Researcher: A valine sits among glutamates and a lysine on one helix of our target, the L7Ae-like 50S ribosomal protein from Bacillota. How does the nanobody meet that surface?

Target: MALERLRKASKKVAGQKQALRAIKNGEAKVVLIARDAERHVIEPVVKEGSERQVEVIEVDNMVSLGKACGIKVKAAVAAILEE

Starting nanobody: QVKLQESGGGLVQPGESLTLSCAVSVRTFNNWIMGWYRQAPGKQREMVASIRGDGSTKYLDSVKGRFTVSRDNTKNTVKLQMNSLKPEDTAIYYCNALLNVLGLSFQYWGQGTQVTVSS

Folding the sequences together gives this model.
């Protein structure tokens, strides 16, 4: 469900830095984090998402997350900006 | 910002009741474990009651049967009903919100509300 939302999103970003920027700017509707990602990458995203009342959803792994973003590499974090 | 605002504290006589309330500014409130902690002068802060999103609860042994924690997931509030209050219940009571994600813990505290039970 969450990966399908990301796959179909009209505006999305991949990567911790891009997701954090989107959260801080009030642009992120939803943030996705991979269960196999390094915790130090995840921690600031969950913290900022919680503080900004952005929904944070877990997904199974970085490979699936990267694929749903349409990129050739794994992603630890992604954000949906427009659905 | 995650904000927790307690209310309902005050001065009461032994045997009386108080209801504490906490309003919580979080998304997906159901995912947060809510709790009440207290700290008396010169003592460590101790957990009094906690309640999970599914409604399951835990209590400090000394308040079991006297205190009841509850939550309203539509209003993002948690309450502590305190009955049969004793002087030893005198403390600052703090609302606590805990989110566990992938082994990470994120914990937020209110400013506290004073409960005084006269001796």
């Amino acid at each position: 469900m969450a990966l399908e939302r990301l796959r179909k999103a009209s505006k999305k970003v991949a990567g911790q830095k891009q997701a954090l920027r989107a959260i801080k700017n009030g642009e992120a509707k939803v943030v996705l984090i991979a269960r196999d990602a390094e915790r130090h990458v995840i921690e600031p995203v969950v913290k900022e998402g919680s503080e900004r009342q952005v929904e944070v959803i877990e997904v199974d792994n970085m490979v699936s997350l990267g694929k749903a973003c349409g990129i050739k590499v794994k992603a630890a974090v992604a954000a949906i900006l427009e659905e | 910002q995650v904000k927790l605002q307690e209310s309902g504290g005050g001065l009461v006589q032994p045997g009386e009741s108080l209801t504490l309330s906490c309003a919580v500014s979080v998304r997906t409130f159901n995912n947060w474990i809510m709790g009440w902690y207290r700290q008396a002068p010169g003592k460590q802060r101790e957990m009094v009651a906690s309640i999970r999103g599914d409604g399951s609860t835990k209590y400090l042994d000394s308040v079991k049967g006297r205190f009841t924690v509850s939550r309203d997931n539509t209003k993002n509030t948690v309450k502590l009903q305190m009955n049969s209050l004793k002087p030893e219940d005198t403390a600052i009571y703090y609302c606590n919100a805990l989110l566990n994600v992938l082994g990470l813990s994120f914990q937020y505290w209110g400013q506290g509300t004073q409960v005084t039970v006269s001796s």

Modeller: Its CDR3 covers the helix, with Val101 and Phe106 on that valine, the target's Val46, while CDR1 reaches the helix's end and the next loop. Numbering is sequential along each chain; mutated residues are the nanobody's, and their partners the target's. All structures and binding changes here are computed, with no measurement to confirm them.

Researcher: What about serine in place of Val26, phenylalanine in place of Leu102 and leucine in place of Phe106?

Modeller: Val26 grazes Gln53. Leu102 packs against Ile33, Arg35, Arg39 and Glu58, with a backbone hydrogen bond to Arg39, and Phe106 covers Glu43, Val46 and Lys47. The mutant underperforms badly in silico. Phe102 trades the arginine packing for Val46 and Val56, and the pose shifts, perhaps to fit the ring.

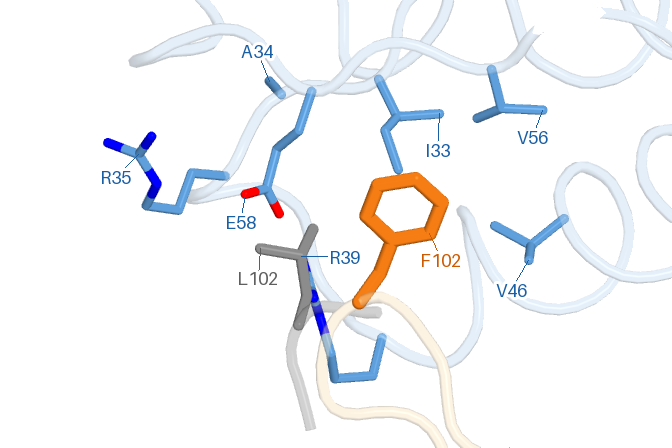
Phenylalanine in place of Leu102 near Ile33, Arg39 and Val56, with the old side chain gray, the new orange and target residues blue. The close-ups each come from a single predicted structure, whose polar contacts are dashed; the description keeps to bonds found in a majority of the models.

Researcher: And phenylalanine in place of Tyr108?

Modeller: Tyr108 hydrogen-bonds to Glu51. The mutation is predicted to impair binding severely, leaving no reliable pose. Only the hydroxyl is removed, so that bond probably anchors the loop.

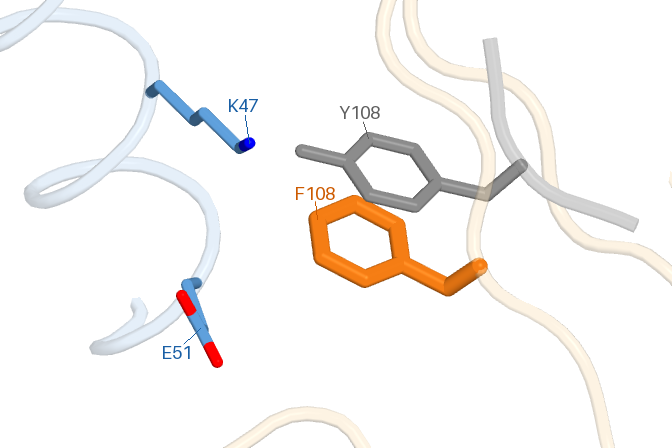
Phenylalanine in place of Tyr108 beside Lys47 and Glu51.

Researcher: Leucine in place of Val26, threonine in place of Arg27 and leucine in place of Thr28?

Modeller: Arg27 rests on Gln53; its neighbours skim Gln53 and Glu55. The modelled interaction gets much weaker. Without a trustworthy structure, the cause is unclear.

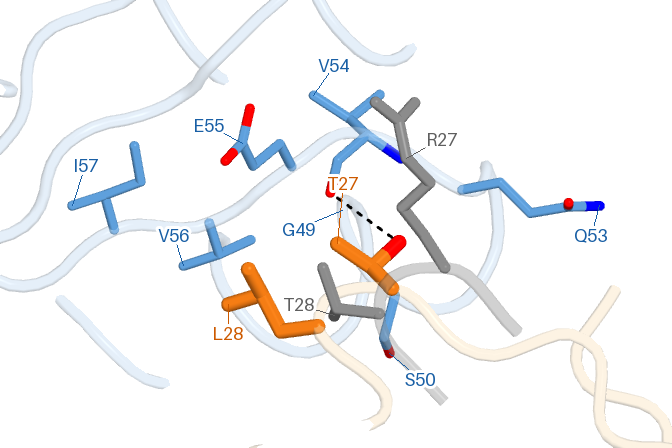
Threonine in place of Arg27 and leucine in place of Thr28 near Gln53 and Glu55.

Researcher: Alanine in place of both Leu98 and Leu102?

Modeller: Leu98 has no stable partner, whereas Leu102 fills the patch between Ile33 and Arg39. Predicted binding drops steeply and the placement becomes uncertain. Lost hydrophobic packing at 102 is plausible, though Leu98 could support the loop.

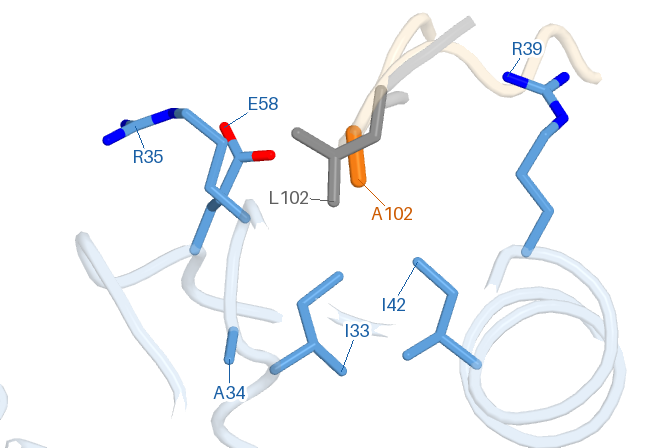
Alanine in place of Leu102 near Ile33, Arg35 and Arg39.

Researcher: What does alanine in place of Arg27 do?

Modeller: Arg27 packs only against Gln53. This mutant outperforms in silico and becomes the parent sequence. Ala27 touches both Gln53 and Val54, and the nanobody's Val2 gains Ser50, although Leu102 loses Ile33. A small side chain may let CDR1 settle closer.

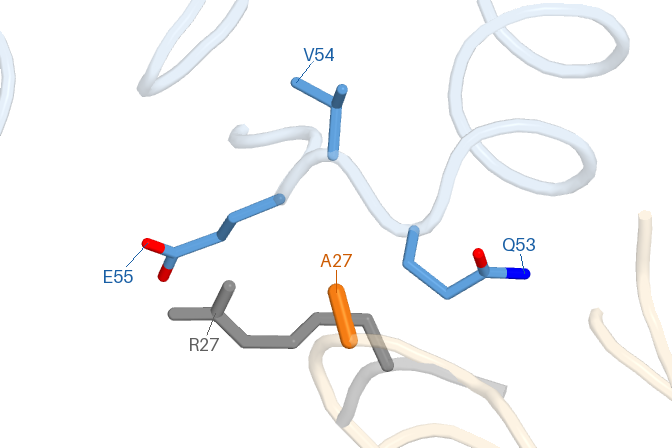
Alanine in place of Arg27 beside Gln53 and Val54.

Researcher: Tyrosine in place of Ala27, serine in place of Trp32 and glutamate in place of Tyr108?

Modeller: They contact Gln53 and Val54, Ser50, and Glu51, respectively. The modelled interaction gets far weaker, with no dependable pose. Glu108 might repel Glu51, but all three contacts change together.

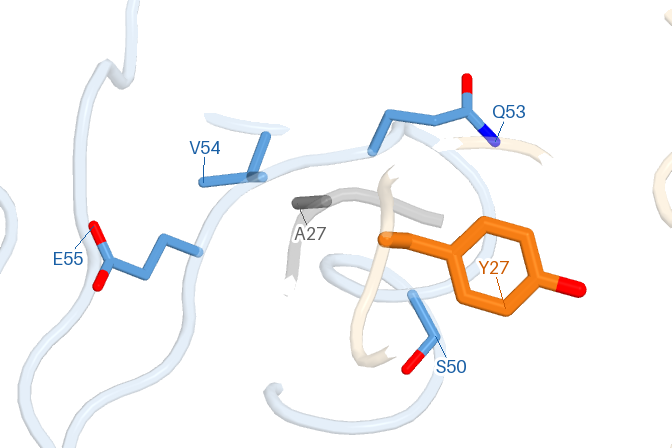
Tyrosine in place of Ala27 near Gln53 and Val54, overlaid on the parent's pose.

Researcher: Tyrosine in place of Leu99 and tryptophan in place of Leu102?

Modeller: Leu99 brushes Val46 and Ser50; Leu102 lies against Arg35, Arg39 and Glu58. The pair is predicted to impair binding greatly. No clear arrangement emerges, possibly because the rings crowd CDR3.

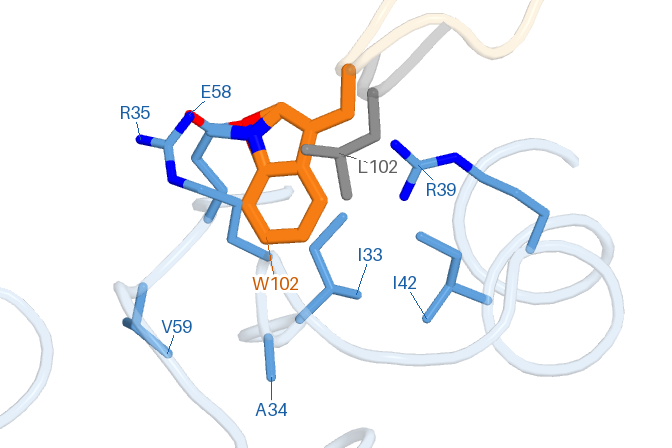
Tryptophan in place of Leu102 near Arg35, Arg39 and Glu58.

Researcher: Arginine in place of Ala27, leucine in place of Met34 and serine in place of Asn100?

Modeller: Only Ala27 has steady partners, Gln53 and Val54. In silico, the mutant underperforms by a wide margin. Arg27 forms a salt bridge with Glu55 but loses Val54, and two framework contacts disappear. The bridge seemingly cannot compensate, though the other mutations may contribute.

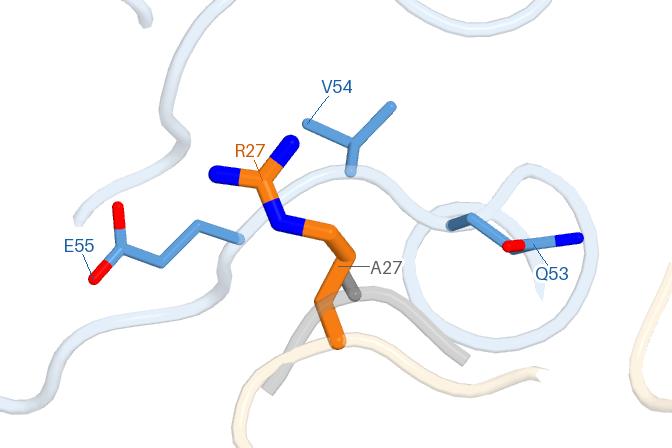
Arginine in place of Ala27 near Gln53 and Glu55.

Researcher: Valine in place of Leu102 and glutamine in place of Leu104?

Modeller: Both leucines pack on Arg39, and Leu104 also on Ile42 and Glu43. Modelled binding weakens sharply, without a credible pose. Shorter or more polar side chains probably cover these residues' nonpolar carbons less well.

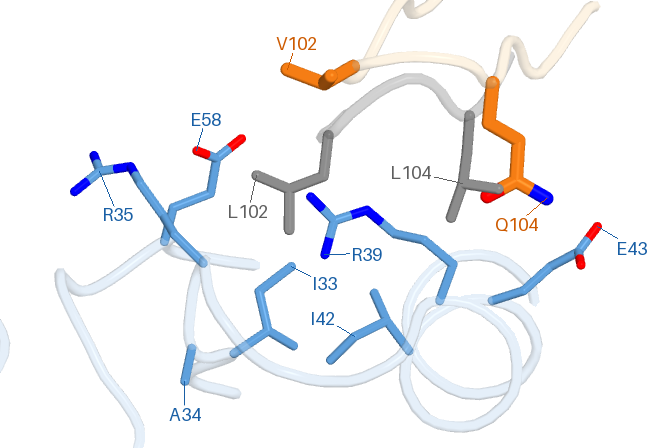
Valine in place of Leu102 and glutamine in place of Leu104 near Arg39 and Ile42, overlaid on the parent's pose.

Researcher: Isoleucine in place of Val101?

Modeller: Val101 touches Val46. Predicted binding is about unchanged, so the parent sequence stays. Ile101 adds Ile33 and Glu58, and Leu102 regains Ile33, yet these contacts bring no evident benefit.

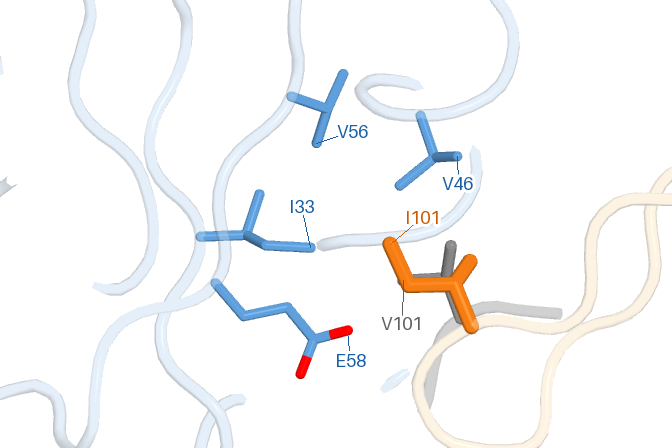
Isoleucine in place of Val101 among Ile33, Val46 and Glu58.

Researcher: Glutamate in place of Ala27, phenylalanine in place of Val101 and aspartate in place of Tyr108?

Modeller: The old residues meet Gln53 and Val54, Val46, and Glu51, in that order. The mutant underperforms heavily in silico and cannot be placed with confidence. New acids near the target's Glu51 and Glu55 may be repelled.

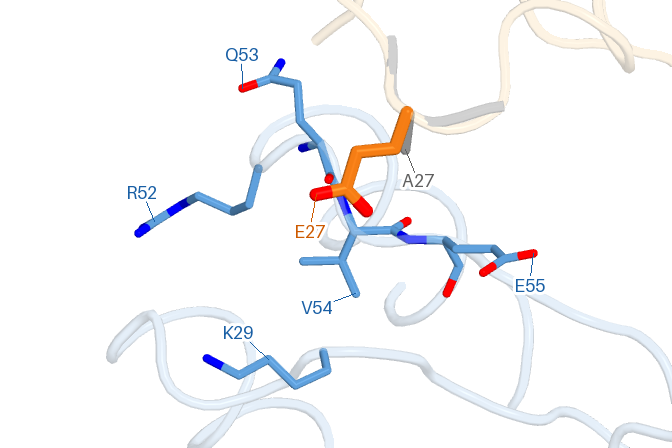
Glutamate in place of Ala27 near Gln53 and Glu55, overlaid on the parent's pose.

Researcher: Asparagine in place of Lys58?

Modeller: This CDR2 lysine makes no lasting target contact. The modelled interaction holds level, and the mutation is not kept. Asn58 makes none either, which probably explains the indifference.

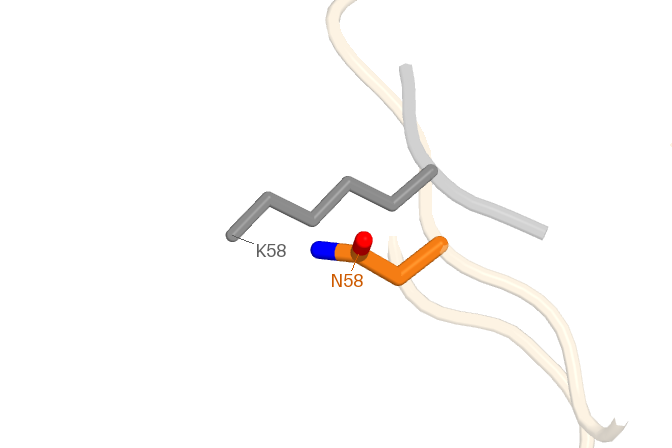
Asparagine in place of Lys58, with no target residue close enough to draw.

Researcher: Tyrosine in place of Ala27, glycine in place of Leu102 and glutamine in place of Tyr108?

Modeller: These hold Gln53 and Val54, the Arg39 patch, and Glu51. A large loss of binding is predicted, and the pose is unresolved. Disturbing three separate footholds is probably too much.

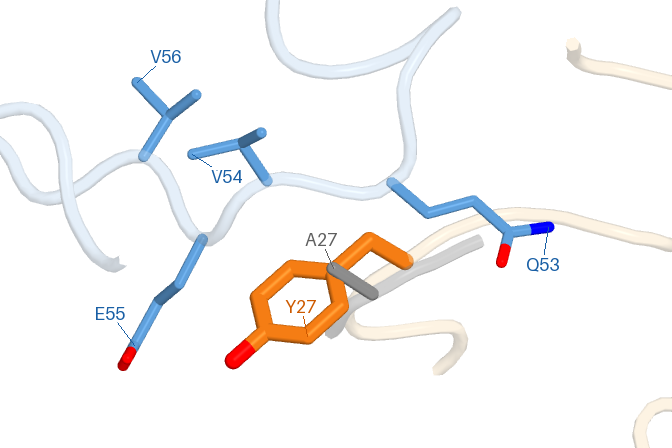
Tyrosine in place of Ala27 near Gln53, Val54 and Glu55.

Researcher: Valine in place of Leu99 and methionine in place of Phe106?

Modeller: Leu99 grazes Val46 and Ser50; Phe106 spans Glu43, Val46 and Lys47. The modelled interaction gets considerably weaker. Met106 keeps Val46 but moves toward Ser50 and Val56 as the pose shifts, and Val99 loses touch. The flat ring may help keep the helix in register.

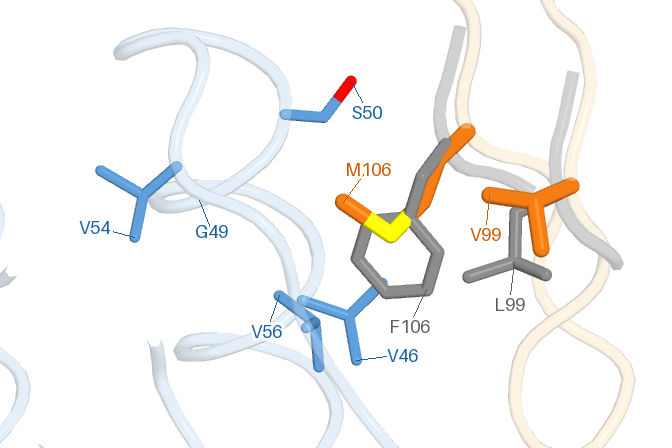
Methionine in place of Phe106 and valine in place of Leu99 near Val46 and Ser50, with the old binder overlaid on the new pose.

Researcher: Isoleucine in place of Val26 and leucine in place of Phe106?

Modeller: Val26 skims Gln53, and Phe106 covers the helix around Val46. Together they are predicted to impair binding markedly, giving no convincing pose. Suspicion again falls on the missing ring, though it is never removed alone.

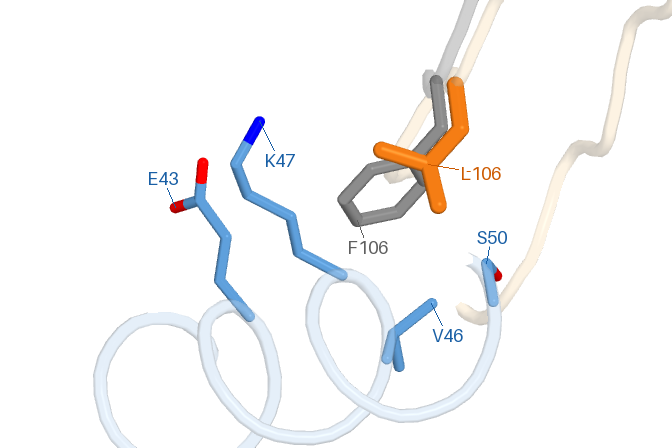
Leucine in place of Phe106 near Glu43, Val46 and Lys47.

Researcher: Asparagine in place of Tyr108?

Modeller: Tyr108 both packs against and hydrogen-bonds to Glu51. The mutant falls far behind in silico, its placement uncertain. Asparagine can donate a hydrogen bond but probably lacks the reach; with the phenylalanine result, this suggests ring and hydroxyl both matter.

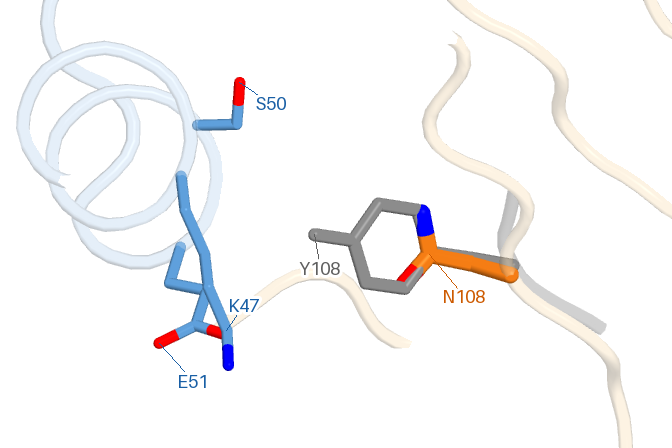
Asparagine in place of Tyr108 near Lys47 and Glu51.

Researcher: Serine in place of Thr28, and arginine in place of both Asn31 and Asn100?

Modeller: Thr28 brushes Glu55; neither asparagine has a steady partner. The modelled interaction gets stronger, making this the parent sequence. Arg31 forms a salt bridge with Glu58 and a hydrogen bond to Val56's backbone, while Ser28 and Arg100 add no contacts. Arg31 is the likeliest contributor, though it is not isolated.

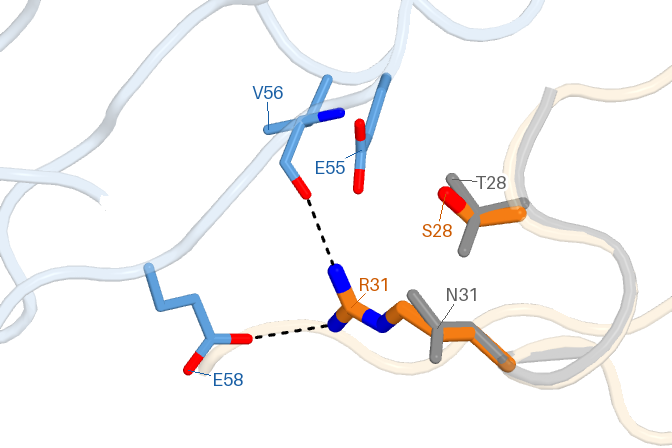
Arginine in place of Asn31 and serine in place of Thr28 beside Glu55, Val56 and Glu58.

Researcher: Leucine in place of Val26 and isoleucine in place of Val101?

Modeller: Val26 grazes Gln53, and Val101 rests on Val46. The pair is predicted to improve binding and is kept. Leu26 lightly touches Ser50, Glu51 and Gln53, and Ile101 packs against Glu58. The nanobody's Ala27 gains a backbone hydrogen bond with Ser50, and its Lys3 meets Glu51 as Gln1 loses its bonds. CDR1 may be better seated, but Ile101 alone was neutral earlier and Leu26 appeared in a losing mutant, so context may matter.

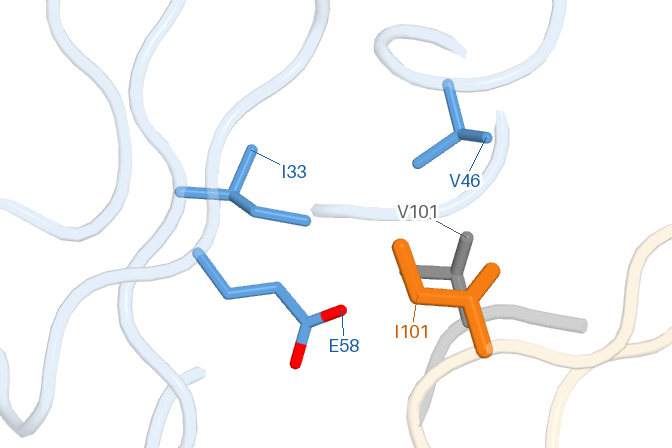
Isoleucine in place of Val101 near Ile33, Val46 and Glu58.

Researcher: Which design is best overall?

Modeller: That last mutant, which far outperforms the start in silico and has a confidently predicted interface. It carries Leu26, Ala27, Ser28, Arg31, Arg100 and Ile101.

Final nanobody: QVKLQESGGGLVQPGESLTLSCAVSLASFNRWIMGWYRQAPGKQREMVASIRGDGSTKYLDSVKGRFTVSRDNTKNTVKLQMNSLKPEDTAIYYCNALLRILGLSFQYWGQGTQVTVSS

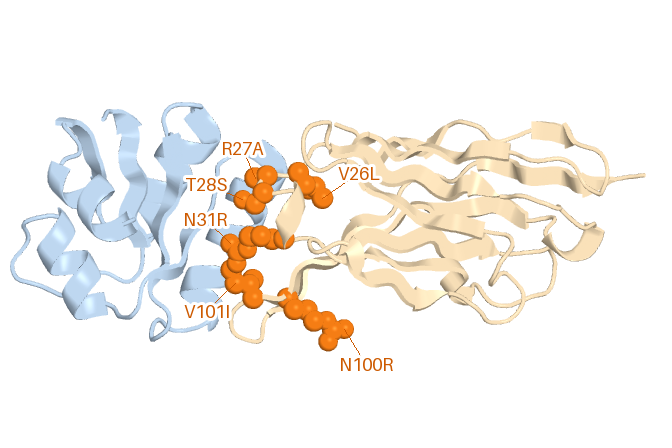
The whole final complex, with the target pale blue, the nanobody pale orange and side chains differing from the start as orange spheres.

Researcher: So what does this target want?

Modeller: The predictions favor a hydrophobic CDR3: leucines at 102 and 104 around the target's Arg39 and Ile42, phenylalanine at 106 over Val46, and tyrosine at 108 bonding to Glu51. In CDR1, they favor a small residue at 27 beside Gln53 and Val54, and probably arginine at 31 reaching Glu58, with Trp32 retained against Ser50. Valine or isoleucine serves at 101. They argue most directly against replacing Tyr108. Mutants that resize Leu102, make 104 polar, remove the ring at 106 or put bulk or acid at 27 also fare poorly, though always with other mutations present.